# Side-chain swaps in a minibinder against HmoA

The target is the bacterial heme-degrading monooxygenase HmoA.

Target sequence: MSVMVIIKRVFRMDHTDDLIPLLKELRKRSEKQPGFISRVTYSKLNDPGECIVINEWETADDWINWMSRAEAKELQWKIDSLIGEKTTFEIYRPEDF

Starting binder sequence: QSYYYNGAMELYFFTGGKLDEPQYPAIEKAIGEEGQEKLTELAKLFVNDPEALKEFRPLLKELKNAKTEEEAVAVLNKMFEKFDKQ

Computed backbone of the complex, before any changes:
């Protein structure tokens, strides 16, 4: 069963020069992982320093496997250290309401 | 519900606690490769089985409130023991 992960980051705009390369590297590596489906980033309309990433995976296990890799952990730690706030993750499954 | 469930995952598997310091690498080293594999299996259990997550919530709260590496490792070992009995 596929899952959607909502990833949220809040950062100061003066961090973007250093932040963007880390985000691009994270995206690049995640796209090669087993079970990766898609990744799309949106900024909050009235607050561009607040972003969400809509990230889909074939299974929750595939996403957990990716997040457990040393390279993923290191990039996440660097990102959180840079922006001074922890990235949040919320995982969702398909529903038929 | 979904927010708390995902927050617990973030807290226990990628940050090792509430603090903004590098507690997680020290905890990973203390529990070794075997402990790291069990953390991955627990993460998979929690995302796939909401009832199992409910059963572990008291230990997850204890882990969140741990103030030292020793306290965190002790709680993790309790979680591993509970997991092995499942």
């Amino acid at each position: 069963m596929s899952v959607m992960v909502i990833i949220k980051r809040v950062f100061r705009m003066d961090h973007t020069d250093d932040l963007i390369p880390l985000l691009k590297e994270l995206r690049k590596r995640s796209e090669k992982q087993p079970g990766f489906i898609s990744r799309v980033t949106y900024s909050k309309l009235n607050d561009p320093g607040e972003c969400i990433v809509i990230n889909e995976w074939e299974t929750a296990d595939d996403w957990i496997n990716w997040m457990s890799r040393a390279e993923a952990k290191e990039l996440q730690w660097k990102i959180d250290s840079l922006i001074g706030e922890k990235t949040t993750f919320e995982i969702y499954r398909p529903e038929d309401f | 519900q979904s927010y708390y469930y995902n927050g617990a995952m973030e807290l226990y598997f990628f940050t090792g606690g509430k603090l903004d310091e590098p507690q997680y690498p020290a905890i990973e080293k203390a529990i070794g490769e075997e402990g790291q594999e069990k953390l991955t299996e627990l993460a998979k259990l929690f995302v796939n089985d909401p009832e199992a997550l409910k059963e572990f919530r008291p230990l997850l709260k204890e882990l969140k409130n741990a103030k030292t590496e020793e306290e965190a490792v002790a709680v993790l070992n309790k979680m591993f023991e509970k997991f092995d009995k499942q």

Every structure and every change in binding described here is a computational prediction, with nothing measured at the bench.

## Helix 1 and its neighbours

Phe13Tyr, in helix 1, is predicted to be harmless, and the starting design remains the incumbent on which the next variant is built. The phenylalanine has no lasting contact with HmoA. Tyrosine lies against target Lys86 and Phe89 and hydrogen-bonds to Asp80 and the Thr87 backbone, yet these additions bring no predicted gain.

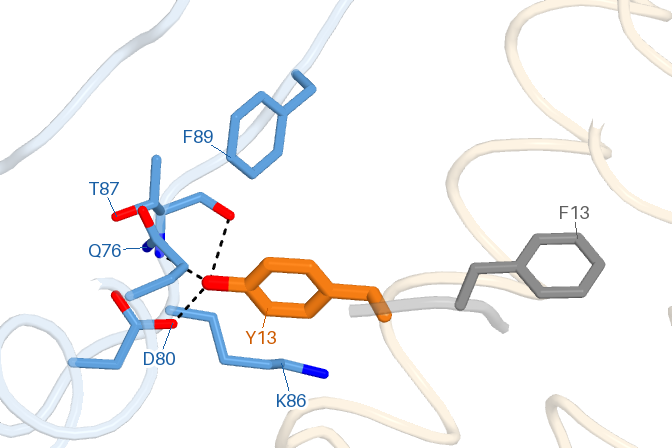
Phe13Tyr near target Asp80, Lys86, Thr87 and Phe89, with the old binder overlaid on the new pose, the old side chain gray, the new one orange and target residues blue. These views use one predicted model apiece and draw its polar contacts as dashes; a bond that most other predictions lack is treated as absent in the text.

Tyr5Val + Leu39Gln, in helices 1 and 3, is predicted to be helpful and becomes the incumbent. Valine keeps the tyrosine's hydrophobic contact with target Ile91, while neither residue at binder position 39 has a steady partner. The binder shifts, and its Ser2 meets target Tyr92. Neither swap can be credited alone.

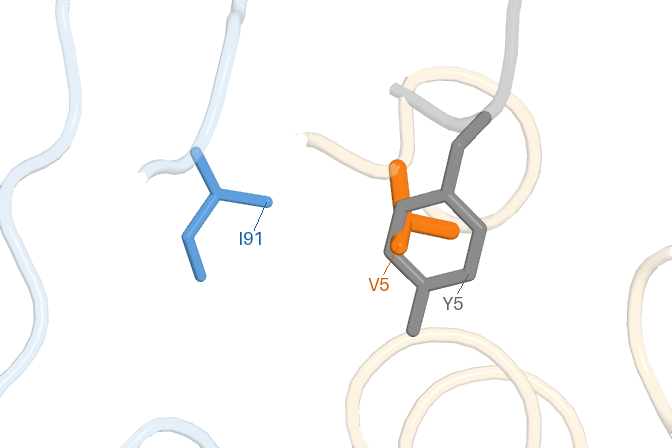
Tyr5Val beside target Ile91.

The prediction for Tyr4Arg + Lys44Tyr is severely harmful. In the incumbent, Tyr4 pairs backbone to backbone with target Ile91 and rests on Ile91 and Tyr92. Binder Lys44, in helix 3, lies across target Asp61 and Ile64 and hydrogen-bonds to Asn65. With both changed, the binder cannot be placed reliably, and either swap could be responsible.

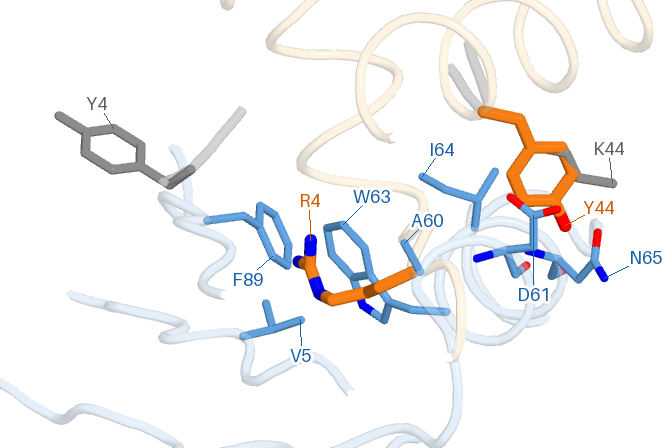
Tyr4Arg + Lys44Tyr overlaid on the earlier pose, near target Asp61, Ile64, Asn65 and Phe89.

Tyr3Phe + Phe14Asp comes out neutral in the prediction and is not kept. Binder position 3 has no steady contact either way. In the loop after helix 1, Phe14's aromatic contact with target Phe89 gives way to a salt bridge from aspartate to target Lys86, perhaps an even trade. Binder Val5 picks up target Phe89, and binder Ser2 moves from target Tyr92 to Glu90.

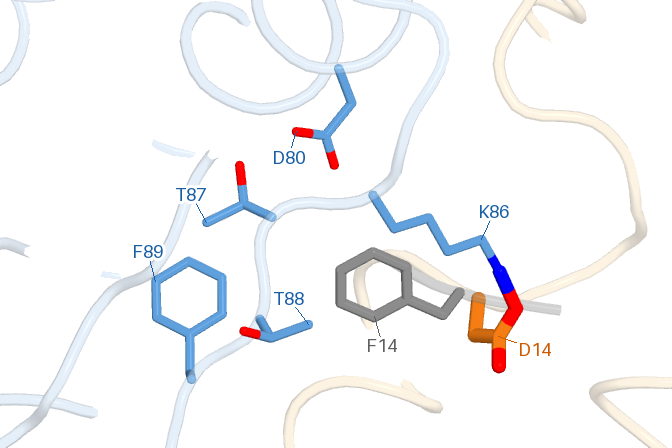
Phe14Asp with target Lys86, Phe89 and their neighbours.

Thr15Trp + Glu21Met, in that loop and helix 2, is predicted to be harmless, leaving the incumbent in place. Thr15's backbone hydrogen bond to target Lys86 dwindles to a glancing touch. Glu21 rests on target Trp77 and Ser81, whereas methionine makes a backbone hydrogen bond to Trp77. Binder Ser2 and Tyr12 lose target Tyr92 and Ser68, respectively. Neither hydrophobic newcomer appears to find a surface to bury.

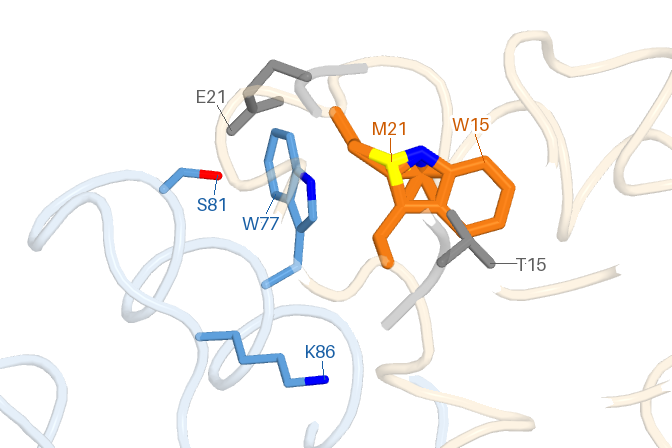
Thr15Trp + Glu21Met near target Trp77, Ser81 and Lys86.

## The middle of helix 3

Lys44Glu is predicted to be severely harmful, and no reliable pose remains. Lysine offers a long aliphatic stem to target Ile64, a hydrogen bond to Asn65 and a positive charge near Asp61. Glutamate is shorter and probably repels that aspartate. The earlier tyrosine here also lacks the charged tip, but this variant shows that position 44 matters by itself.

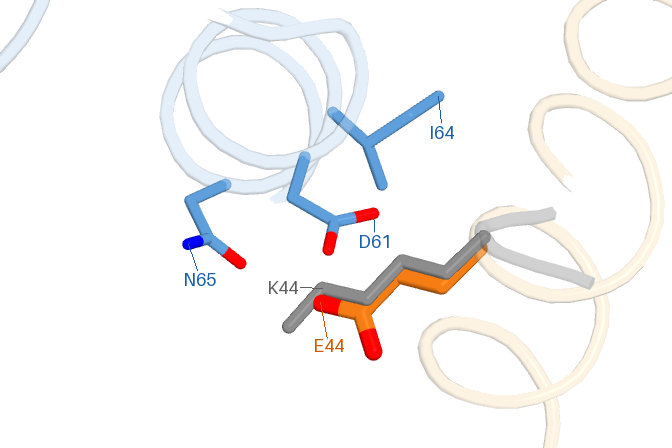
Lys44Glu with target Asp61, Ile64 and Asn65.

For Val5Leu + Thr40Phe, the predicted harm is large. Val5 touches target Ile91 and Thr40 sits against target Ser68, but with both enlarged the binder has no dependable placement. Crowding at either site is plausible, though the pair cannot say which.

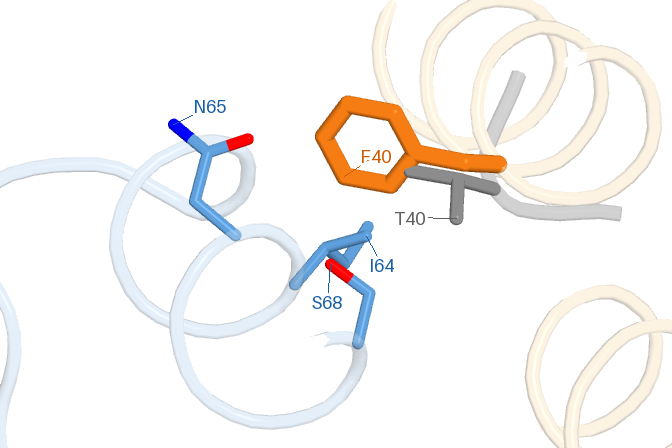
Thr40Phe near target Ile64, Asn65 and Ser68.

## Helix 2 and the surrounding positions

Glu21Pro is predicted to be helpful and is carried forward. The glutamate lies on target Trp77 and Ser81, while proline lies on Asp80 and Ser81. Binder Leu19 also gains a backbone hydrogen bond to target Lys86. Proline often suits the start of a helix, so it may steady helix 2 while removing a negative charge near target Asp80.

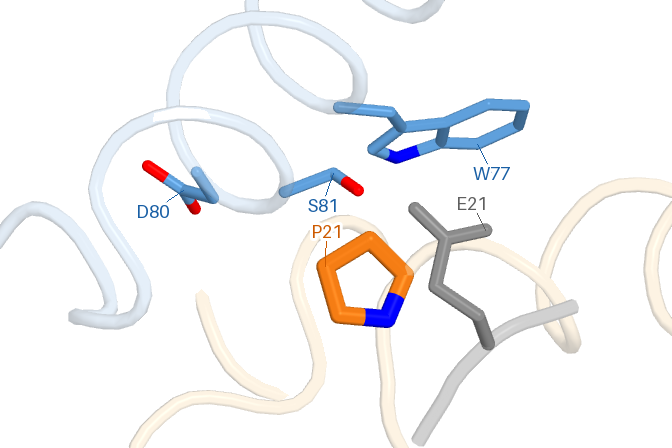
Glu21Pro near target Trp77, Asp80 and Ser81, with the old binder overlaid on the new pose.

Val5Tyr, which restores the starting residue, is predicted to make no real difference, so valine stays. In the current pose neither side chain holds a contact with the target, which may be why size matters little here.

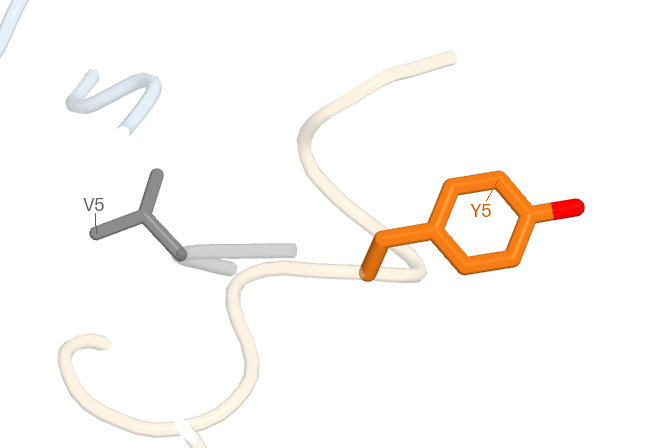
Val5Tyr with the old binder overlaid on the new pose and no target residue close enough to draw.

The loop swap Leu19Phe is predicted to be harmful. Both residues make the backbone hydrogen bond to target Lys86, which needs no particular side chain. The pose shifts, but the contacts do not explain the loss.

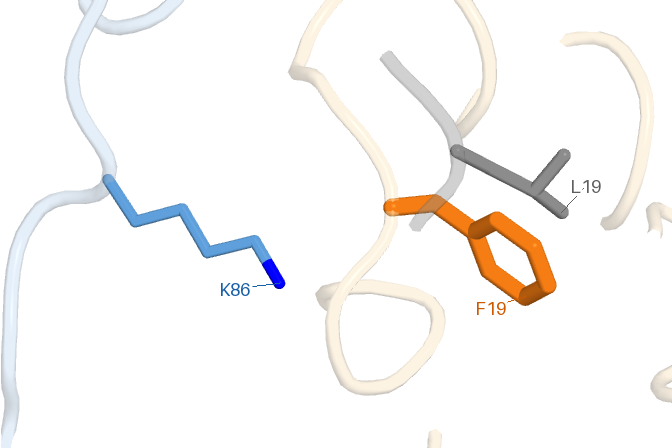
Leu19Phe beside target Lys86.

Ala43Phe, in helix 3, is expected to do harm. Alanine touches target Ile64, and the ring reaches Trp63 as well. The binder moves, however: its Pro21 leaves target Asp80 and Ser81, and its Val47 leaves target Ala60. New contacts from binder Glu10 to target Ser68 and binder Tyr12 to target Lys86 apparently do not compensate. A small residue may let this helix seat better.

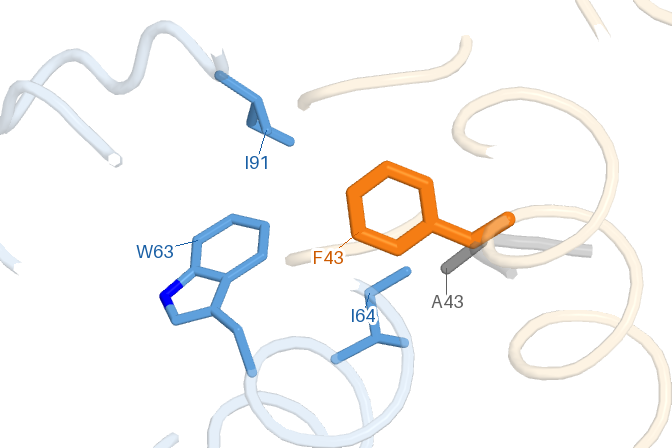
Ala43Phe with target Trp63, Ile64 and Ile91.

Tyr24Asn, in helix 2, is harmful by prediction. Tyrosine leans on target Trp77 and hydrogen-bonds to Lys86, while the shorter asparagine keeps only Trp77. In the altered pose binder Gln23 meets target Gln76, but binder Leu19 and Pro21 lose their contacts. The tyrosine's reach seems to help hold this region in place.

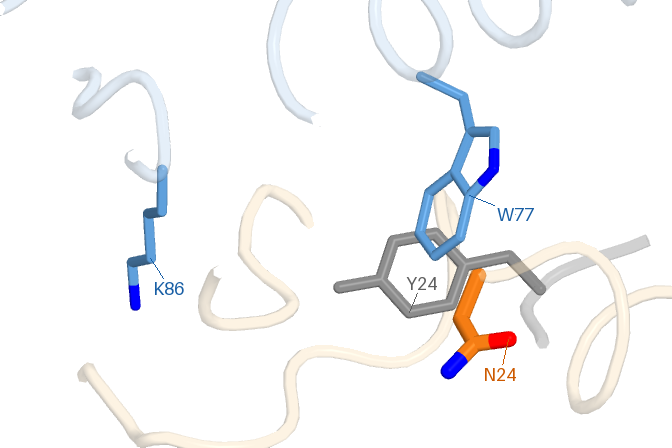
Tyr24Asn near target Trp77 and Lys86.

## The face formed by helices 1 and 3

Tyr12Leu is predicted to be helpful and joins the incumbent. Tyrosine contacts target Ser68 and Lys73, with a backbone hydrogen bond to Trp77, and leucine retains only Lys73. Binder Gln39 now hydrogen-bonds to that lysine, while binder Gly17 and Leu19 release target Lys86 and binder Pro21 leaves target Asp80. The smaller side chain may allow a better fit around Lys73 that outweighs these losses.

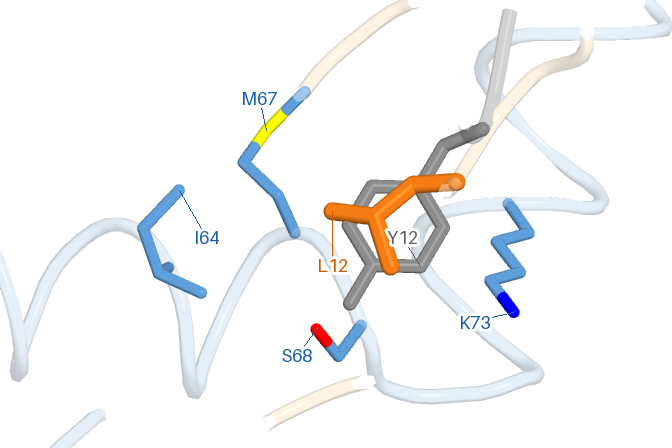
Tyr12Leu with target Ile64, Met67, Ser68 and Lys73.

On its own, Val5Leu is predicted to be harmful. Valine now nestles against target Trp63, Phe89 and Ile91, whereas leucine only grazes Glu90 and Ile91. Binder Leu12 gains target Ile64 and the binder's loop backbone bonds to target Lys86, apparently without making up the difference. This hydrophobic patch seems to fit the more compact valine.

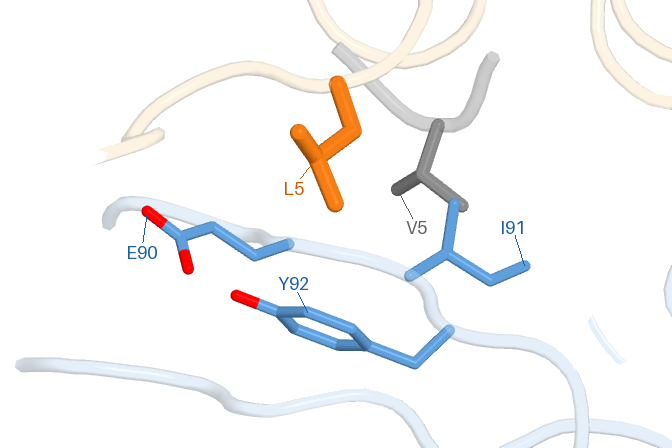
Val5Leu near target Glu90, Ile91 and Tyr92, with the old binder overlaid on the new pose.

Severe harm is predicted for Thr40Leu. Threonine both touches and hydrogen-bonds to target Ser68. Leucine has no hydroxyl and rests on target Ile64 instead, while binder Phe14 and Gly17 gain backbone bonds to target Lys86. A need for a small polar residue at position 40 would fit both this result and the earlier variant containing phenylalanine.

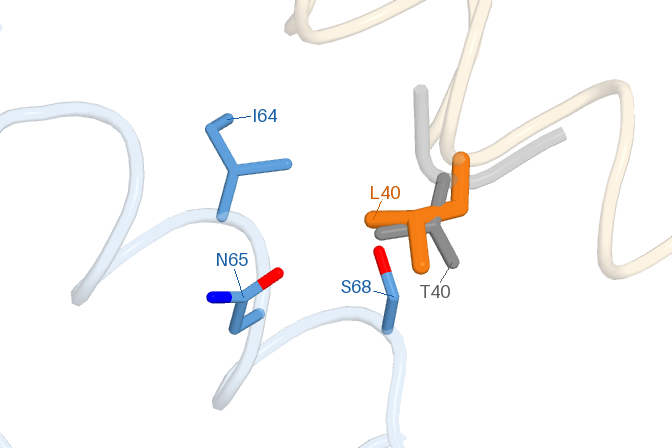
Thr40Leu with target Ile64, Asn65 and Ser68.

Val47Arg, further along helix 3, is predicted to be very harmful. Valine sits on target Ile64, and arginine keeps that contact and adds Ala60, so lost packing is not the explanation. The cost may come from putting a long, charged side chain against a nonpolar surface.

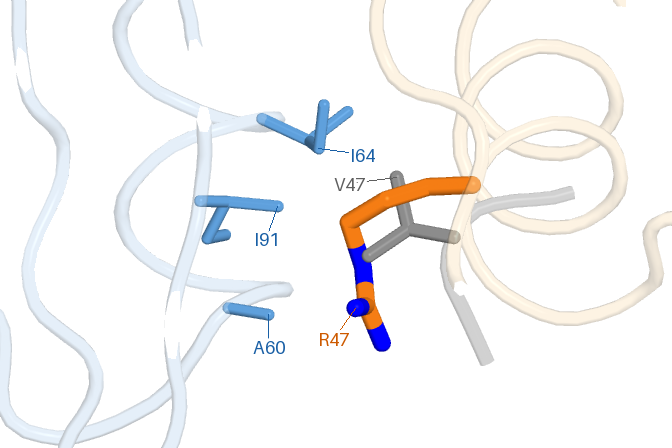
Val47Arg near target Ala60, Ile64 and Ile91.

Ala8Leu + Glu10Phe, both in helix 1, is computed to be harmful. Position 8 goes from brushing target Ile64 to brushing Trp63, and position 10 has no stable partner in either form. Elsewhere, binder Val5, Phe13 and Gln39 lose target Trp63, Gln76 and Lys73, respectively, while older contacts with target Lys86 and Asp80 return. The added bulk seems to partly undo the arrangement that came with Leu12.

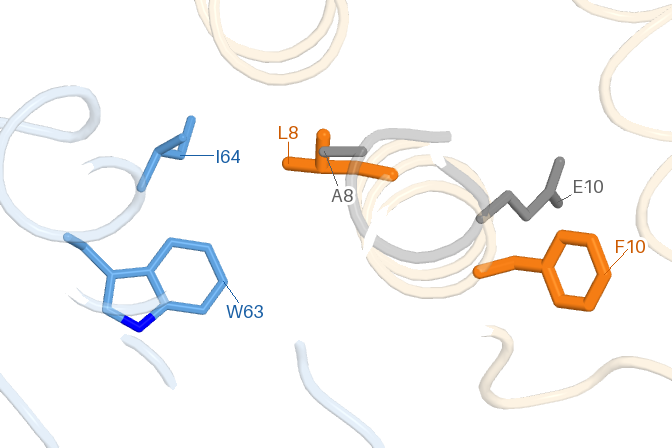
Ala8Leu + Glu10Phe near target Trp63 and Ile64.

Glu28Leu + Val47Ser, in helices 2 and 3, is predicted to be severely harmful. Glu28's salt bridge with target Lys73 is replaced by a leucine contact with Trp77. Serine only skims target Ala60 and Ile64, where valine sits firmly on Ile64. The pose shifts, and binder Val5 loses target Trp63. The missing charge pair, the weaker hydrophobic packing or both could be at fault.

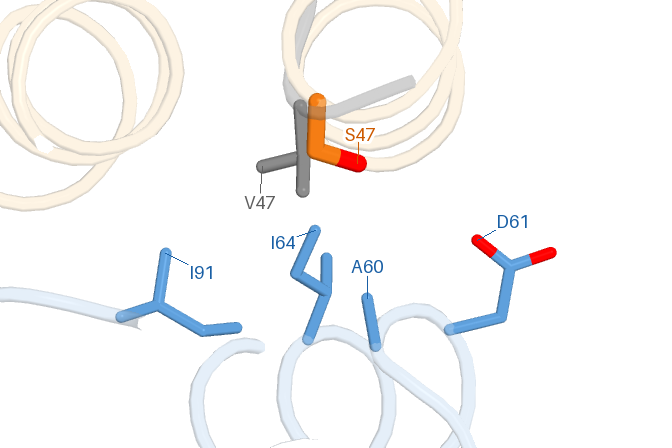
Val47Ser with target Ala60, Asp61, Ile64 and Ile91.

Phe13Tyr, repeated on the present incumbent, is predicted to be helpful and is kept. Phenylalanine now lies among target Met67, Lys73 and Gln76. Tyrosine preserves those contacts, adds Trp77 and hydrogen-bonds to the Met67 backbone, while binder Leu12 gains target Ile64. The same swap is neutral in the starting design, so the hydroxyl probably pays off because the ring is already seated near a backbone partner.

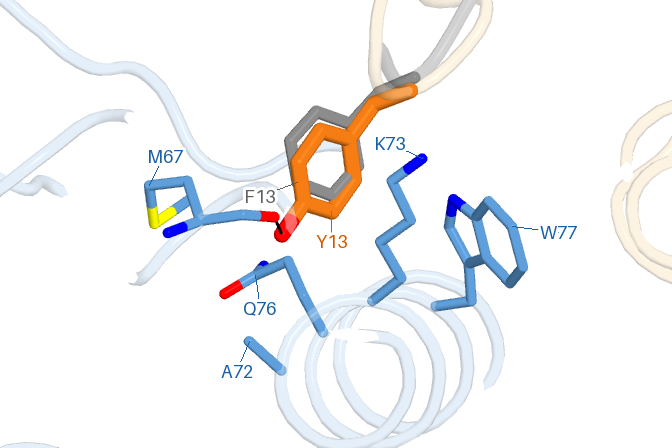
Phe13Tyr with target Met67, Lys73, Gln76 and Trp77.

## The whole interface

The best design carries Tyr5Val + Tyr12Leu + Phe13Tyr + Glu21Pro + Leu39Gln. It is predicted to bind far better than the starting design, and its interface is modelled with confidence.

Final binder sequence: QSYYVNGAMELLYFTGGKLDPPQYPAIEKAIGEEGQEKQTELAKLFVNDPEALKEFRPLLKELKNAKTEEEAVAVLNKMFEKFDKQ

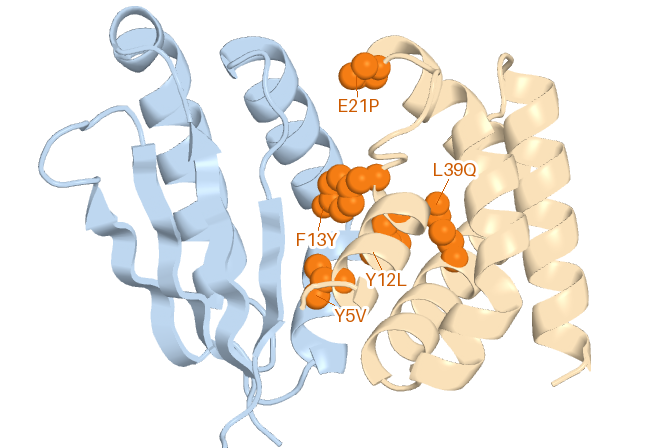
The final complex, with the target pale blue, the binder pale orange and side chains that differ from the start as orange spheres.

On helix 1, the predictions favor hydrophobic side chains of fitting size. Binder Val5 and Met9 cover target Trp63 and Phe89, with the valine also reaching Ile91. Binder Leu12 lies on target Ile64 and Lys73, and binder Tyr13 combines aromatic packing with a hydrogen bond to the backbone of target Met67.

Around target Lys73, the favored design offers an acid at binder position 28 and a hydrogen-bonding glutamine at 39, though neither is tested alone. Target Trp77 is met by the rings of binder Tyr13, Phe14, Tyr24 and Pro25. Proline is favored over glutamate at position 21, although it ends up without a steady contact.

On helix 3, the predictions favor a small hydroxyl-bearing residue at 40 for target Ser68, a small residue at 43, a lysine at 44 for target Asp61, Ile64 and Asn65, and a compact hydrophobic residue at 47 for Ile64. Binder Asn48 adds a hydrogen bond to target Asp61.

They disfavor an acid at binder position 44, arginine at 47, bulky hydrophobic residues at 40 or 43, leucine at 5, phenylalanine at 19 and a short polar residue at 24. Extra contacts alone do not ensure a predicted gain, and a swap that is neutral in one pose can be worth repeating once its surroundings change.